This site asked a binder to cover hydrophobic patches on separate helices while accommodating the many charged side chains around them, most of them lysines. The target was a P27 family phage terminase small subunit from Lactobacillaceae, and the binder a 92-residue helical miniprotein. All structures were computer models, and effects on binding were predicted from those models rather than measured.

Target sequence: MAQKPFKDQNGGRLSKDPPDYLGTIAKATWRKIVPFLEGEGKVQRIDANLVEIYCTQYELYRNSYDHVKKHGEATAVYKSLQNASGEIIGKDFLAWKKNPMVQTNDAASKSLIKVGSELGLSPKSRSDLMQLIQPKQKDKKSLAEKLKEGAGDF

Starting binder: GGDDEEEARDESVVNSLIALMAAYRAAVRAKGDSLTVDELDAIFDAAQDGFDVIFEAVTDDLDLLIIVDEAEDMVKPYYRRTRRRVARREAQ

Predicted complex (target, then binder):
Amino acid sequence: MAQKPFKDQNGGRLSKDPPDYLGTIAKATWRKIVPFLEGEGKVQRIDANLVEIYCTQYELYRNSYDHVKKHGEATAVYKSLQNASGEIIGKDFLAWKKNPMVQTNDAASKSLIKVGSELGLSPKSRSDLMQLIQPKQKDKKSLAEKLKEGAGDF
Amino acid sequence: GGDDEEEARDESVVNSLIALMAAYRAAVRAKGDSLTVDELDAIFDAAQDGFDVIFEAVTDDLDLLIIVDEAEDMVKPYYRRTRRRVARREAQ
Repeated sequence: MAQKPFKDQNGGRLSKDPPDYLGTIAKATWRKIVPFLEGEGKVQRIDANLVEIYCTQYELYRNSYDHVKKHGEATAVYKSLQNASGEIIGKDFLAWKKNPMVQTNDAASKSLIKVGSELGLSPKSRSDLMQLIQPKQKDKKSLAEKLKEGAGDF
Repeated sequence: GGDDEEEARDESVVNSLIALMAAYRAAVRAKGDSLTVDELDAIFDAAQDGFDVIFEAVTDDLDLLIIVDEAEDMVKPYYRRTRRRVARREAQ
């Protein structure tokens, strides 16, 4: 019996479950956006690779943004000043060292816009998609730590 | 207010995940050396049903979805390792 073409498998629909190899932000993004994309009626199983790219680029966007937020866009580098006795008496400015995650974040942002467009979504649908995946104002990273502590070793 | 309600929900979700993961571990341990692959798969399927209920309860919050996915990612490798061990024992 002939195997169905990939586009016709699962009734032509995207899987509701994300690929297991994705990072957790990418997986959660997949779970959040796939029902929306299928409700739009323009995104089908054949688009799965584009949807996966969207999810992984969103994860990269989140992680690079958090890195920049924590460490800054640039760091001032100083050299210690010493007196004739070798005592440190101050510091002298050397340079700004750029955080490479600024460029990574910019690239991920551009990829999200491009992939959203390549999924064939209208401008309204692309805006709705971006709103759907926006984080809440509160950072919930302490919940992840509580989970790991409460669950113990697995 | 609204912040208090969100924090209570967040705590409830995390506590539910911890309880679900503990129940999975306890069910596997209760079978001990008599555990079969079919029994393990049934125990894991029940845990998956529990994760699905929690996923459905938090679809409105991407950050909670991330937390649920993290919990599931802790259980799945343990299940796979256990399954390999049990399958080898059954083949003897």

At the start, binder helix 1 lay along the target's C-terminal region, including Leu143, Leu147 and Phe154. Helix 3 met both that region and the target helix bearing Ala28, Arg31 and Lys32. This design served as the current lead until a mutant outperformed it.

Gln48→Arg probably made no real difference to predicted binding. Neither side chain made a lasting contact from this helix 2 position, and although binder Arg80 lost its salt bridge to target Asp20, the cost was not evident. The current lead stood.

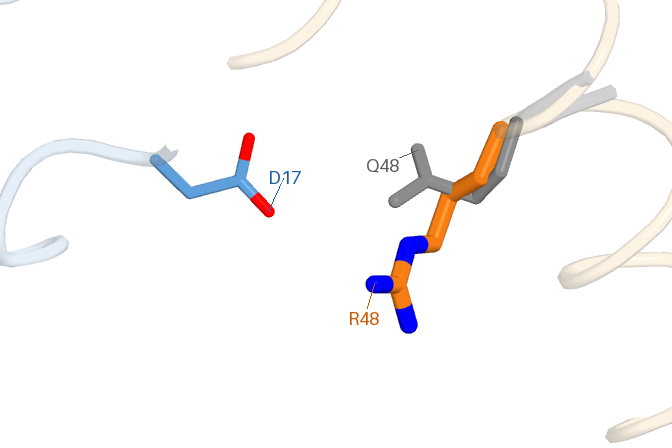
Gln48→Arg near target Asp17, with the old side chain gray, the new one orange and the target's residues blue. These views use one predicted model apiece and draw its polar contacts as dashes; the text goes by what most predictions agree on, which may be fewer bonds.

The mutant combining Asn15→Glu, Arg25→Glu, Ala71→Gly and Met74→Gly, modelled with the target, was seemingly a far weaker binder and was dropped. It could not be placed reliably. Binder Arg25 had hydrogen-bonded to the target's backbone and rested against its Phe154, while binder Ala71 had touched target Leu147. Losing these contacts, or loosening helix 3 with two glycines, could have been responsible.

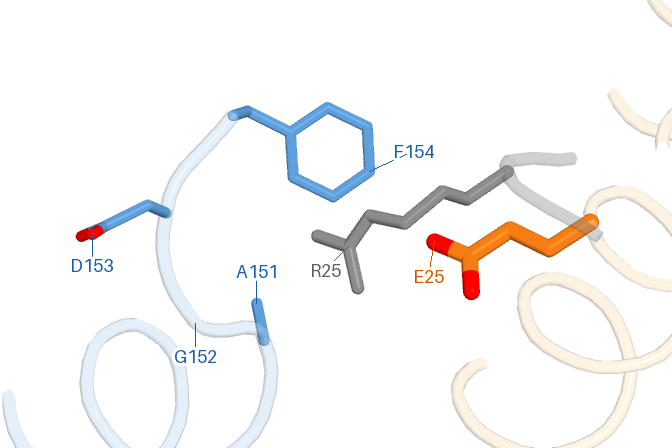
Arg25→Glu, overlaid on the earlier pose beside target Ala151, Asp153 and Phe154.

According to the prediction, Leu64→Glu made the binder worse at holding the target, so leucine stayed. This helix 3 residue had only grazed target Lys140 and Leu143, and glutamate held neither. Binder Glu6 and Glu7 also lost their salt bridges to target Lys140 and Lys138, suggesting a disturbance that spread to helix 1.

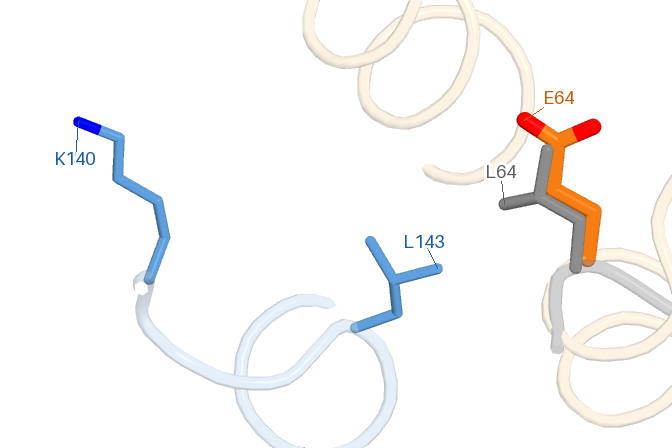
Leu64→Glu beside target Lys140 and Leu143.

Once Leu64→Lys was introduced instead, the predicted interaction weakened greatly, leaving no dependable binding arrangement. Repulsion from target Lys140 may have contributed, but since both charges did harm, the position more likely needed the retained leucine's nonpolar character.

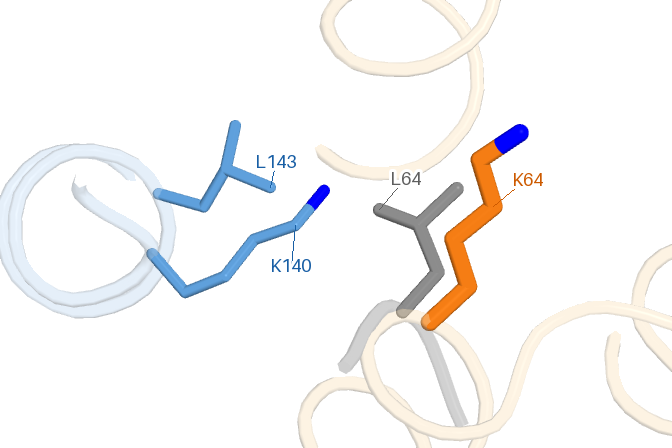
Leu64→Lys beside target Lys140 and Leu143.

Asp69→Glu was predicted to improve binding, and this mutant became the current lead. The helix 3 side chain gave up a hydrogen bond to the backbone of target Ala28, but kept its salt bridge to target Arg31 and added one to Lys27. The extra methylene plausibly let it reach both charges. Binder Asp52 and Glu70 also gained salt bridges, to target Arg31 and Lys148 respectively.

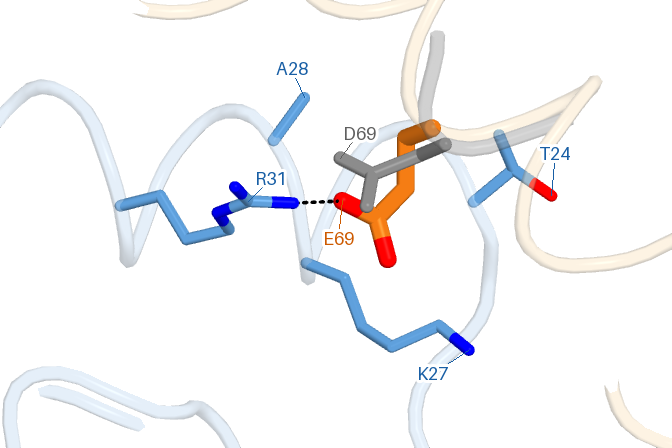
Asp69→Glu among target Thr24, Lys27, Ala28 and Arg31.

Modelled in the complex, the mutant carrying Ala23→Arg, Gln48→Arg, Leu62→Phe and Leu65→Phe appeared to bind more strongly, and all four substitutions were carried forward. On helix 3, Phe62 kept leucine's contacts with target Ala28, Lys32, Tyr58 and Ile133 and added Thr29. Binder Phe65 extended its coverage from target Lys32 to Ala28 and Arg31. Binder Arg48 now paired with target Asp17, while Arg23 found no stable partner. Fuller packing by the rings was a plausible cause, though no substitution could be credited alone.

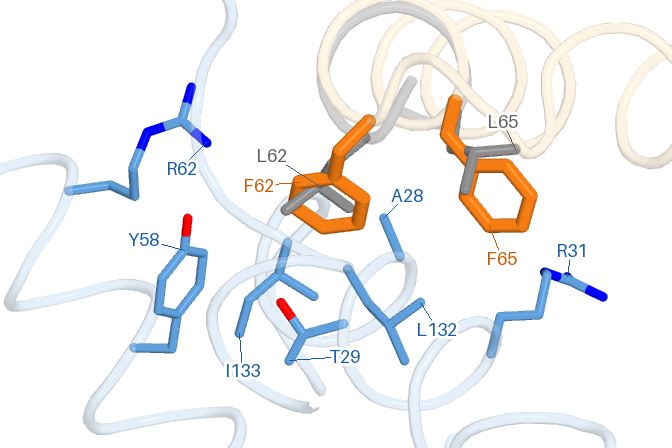
Leu62→Phe and Leu65→Phe with target Ala28, Thr29, Arg31, Tyr58 and Ile133.

By the prediction, Ile67→Leu left the binder about as good at holding the target, and it was not adopted. Both isomers lay against target Leu143 and Ala144 from helix 3. Leucine also reached target Leu147, but either shape apparently served this hydrophobic patch.

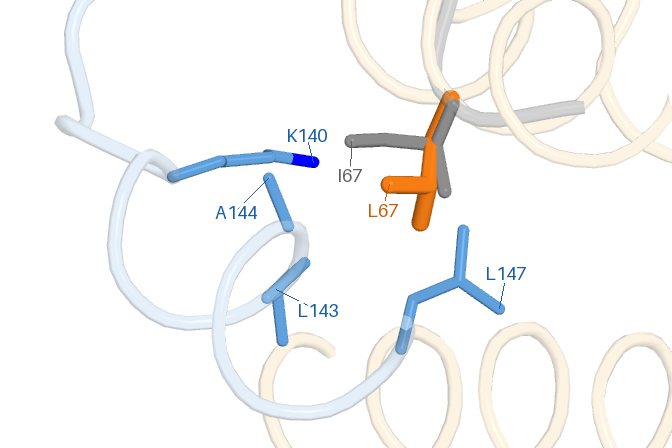
Ile67→Leu facing target Leu143, Ala144 and Leu147.

With Glu7→Leu in place, the computed interaction persisted essentially unaltered, and the current lead stood. In that lead, this helix 1 glutamate only brushed target Lys138, so little seemed lost when leucine made no lasting contact.

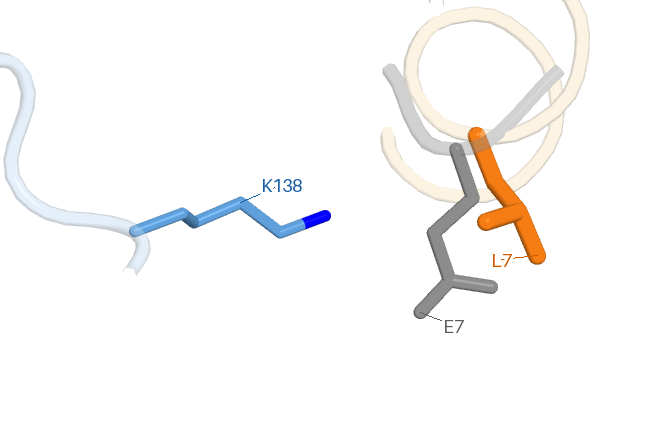
Glu7→Leu near target Lys138.

Val68→Ala with Lys76→Arg was predicted to improve binding, and both helix 3 substitutions joined the current lead. Position 68 had no stable target contact before or after. Arg76 lost lysine's salt bridge to target Asp20 and remained near the like-charged target Arg31, while binder Glu11 gained packing against target Lys146. These contacts did not readily explain the gain.

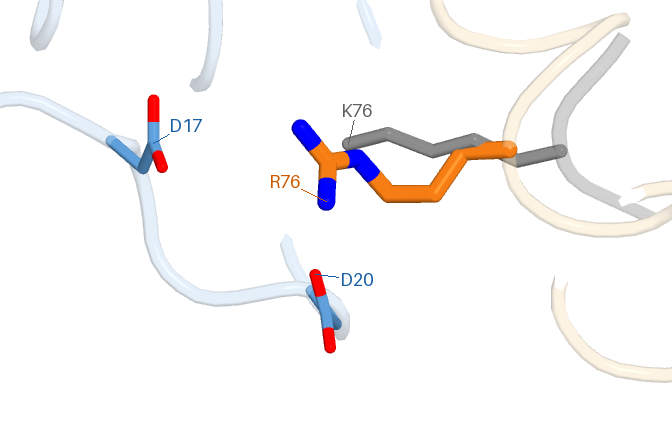
Lys76→Arg near target Asp17 and Asp20.

The Asp61→Leu and Phe62→His mutant was seemingly a much weaker binder when modelled, and was set aside with no trustworthy placement on the target. Asp61, in the loop before helix 3, had formed a salt bridge with target Lys140 that leucine could not supply. Histidine put a smaller, more polar ring where Phe62 had been well packed. Either change might have done the damage.

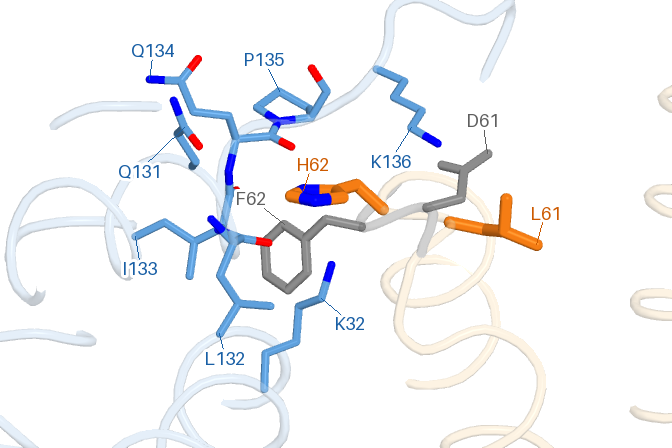
Phe62→His and Asp61→Leu with target Lys32, Ile133 and Lys136.

According to the prediction, Phe62→Asp alone made the binder far worse at holding the target, and phenylalanine stayed. Aspartate formed salt bridges with target Lys32 and Arg62 and still touched Ile133, but no longer packed against Ala28, Thr29 or Tyr58. The new charge pairs apparently could not repay the lost packing and the cost of stripping water from a carboxylate.

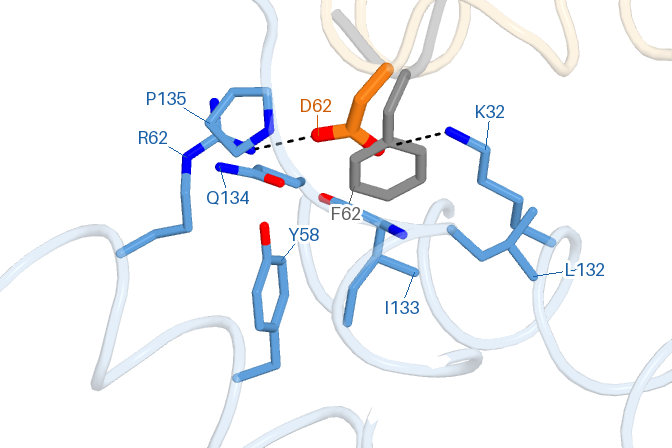
Phe62→Asp among target Lys32, Tyr58, Arg62 and Ile133.

Once Glu7→Asp was introduced, the modelled interaction remained much the same, and the substitution was not kept. Glu7 formed a salt bridge to target Lys138 in the current lead, and the shorter acid preserved it, suggesting that reach mattered little here.

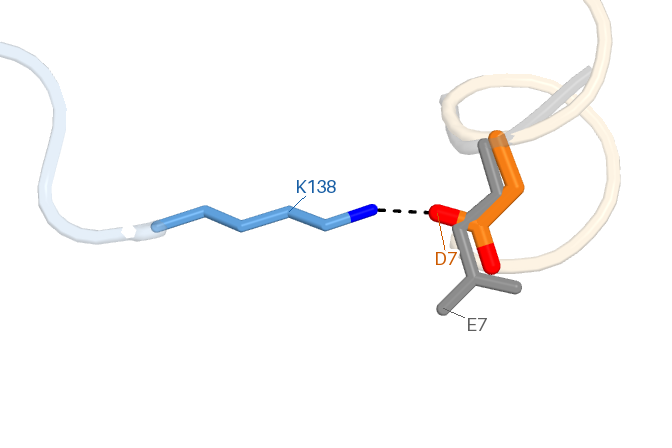
Glu7→Asp near target Lys138.

Asp60→Ser with Asp73→Thr probably had little effect on predicted binding, and neither was adopted. Loop position 60 only skimmed target Lys32 and Lys136 either way. On helix 3, Thr73 replaced a salt bridge to target Lys27 with a hydrogen bond and lost the bond to target Thr24, so a neutral polar group seemed adequate there.

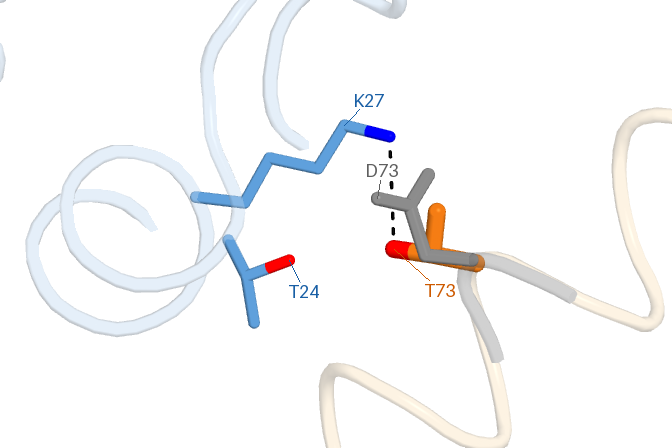
Asp73→Thr beside target Thr24 and Lys27.

Modelled with the target, the mutant bearing Glu6→Lys, Arg25→Trp, Asp52→Glu and Phe62→Val looked a far weaker binder and was discarded. No reliable complex emerged. Lys6 reversed a charge that had paired with target Lys140, Trp25 replaced the arginine holding the target's C-terminal end, and Glu52 lengthened the partner of target Lys16. Val62 offered much less packing surface than the ring. Their effects could not be separated.

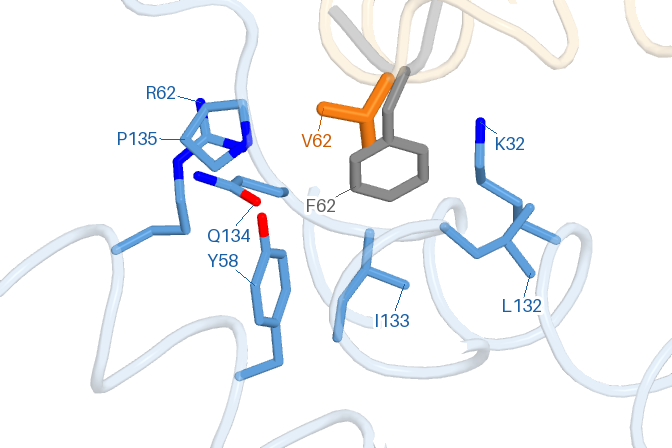
Phe62→Val among target Lys32, Tyr58, Arg62 and Ile133.

Glu7→Ala with Glu69→Asp was predicted to make the binder much worse at holding the target, and the current lead stood. Ala7 lost the salt bridge to target Lys138. Asp69 still paired with target Arg31 but no longer lay against Thr24 and Lys27, and binder Arg48 and Glu72 ended up near like charges on the target. Position 69 was the likelier cause, since position 7 had tolerated other substitutions and Asp69→Glu alone had helped.

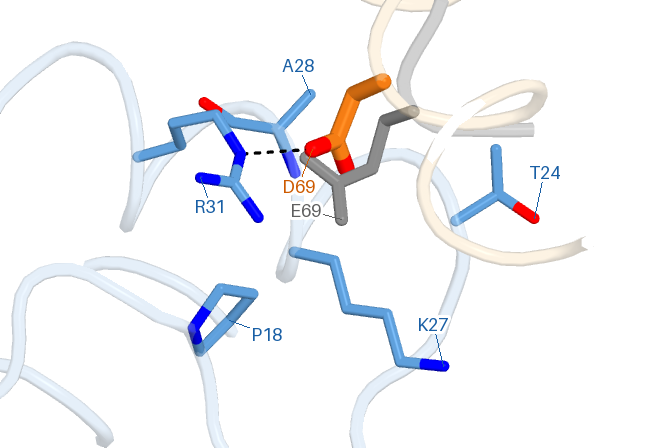
Glu69→Asp among target Thr24, Lys27, Ala28 and Arg31.

The best design overall carried Ala23→Arg, Gln48→Arg, Leu62→Phe, Leu65→Phe, Val68→Ala, Asp69→Glu and Lys76→Arg. Its interface was modelled with confidence, and it was predicted to bind far better than the start.

Final binder: GGDDEEEARDESVVNSLIALMARYRAAVRAKGDSLTVDELDAIFDAARDGFDVIFEAVTDDFDLFIIAEEAEDMVRPYYRRTRRRVARREAQ

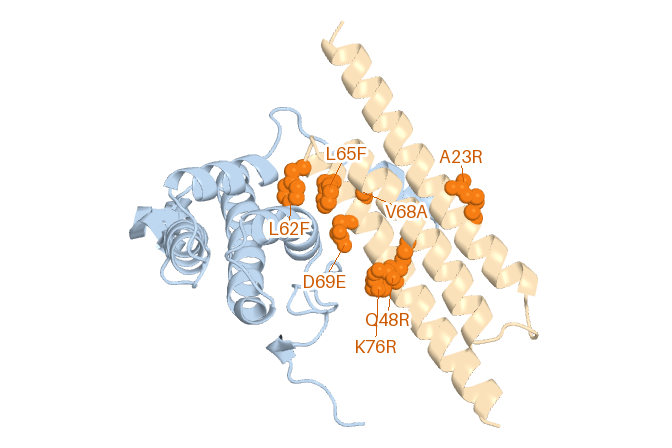
The final complex, with the target pale blue, the binder pale orange and side chains that differ from the start as orange spheres.

The predictions favored an interface built on binder helix 3: a large hydrophobic side chain at 62 against target Ala28, Tyr58 and Ile133, a nonpolar one at 64, and glutamate rather than aspartate at 69 beside target Lys27 and Arg31. Phenylalanines at 62 and 65 and arginines at 23 and 48 were favored as a group, as was Ala68 with Arg76. Binder Val14, Leu17, Ile18 and Met21, never varied, covered the target's hydrophobic C-terminal stretch, with Arg25 at its end. Binder positions 7, 60, 67 and 73 appeared more forgiving. The predictions argued against either charge at 64, against trading the packing at 62 for salt bridges and, less certainly, against replacing Arg25 or putting glycines into helix 3.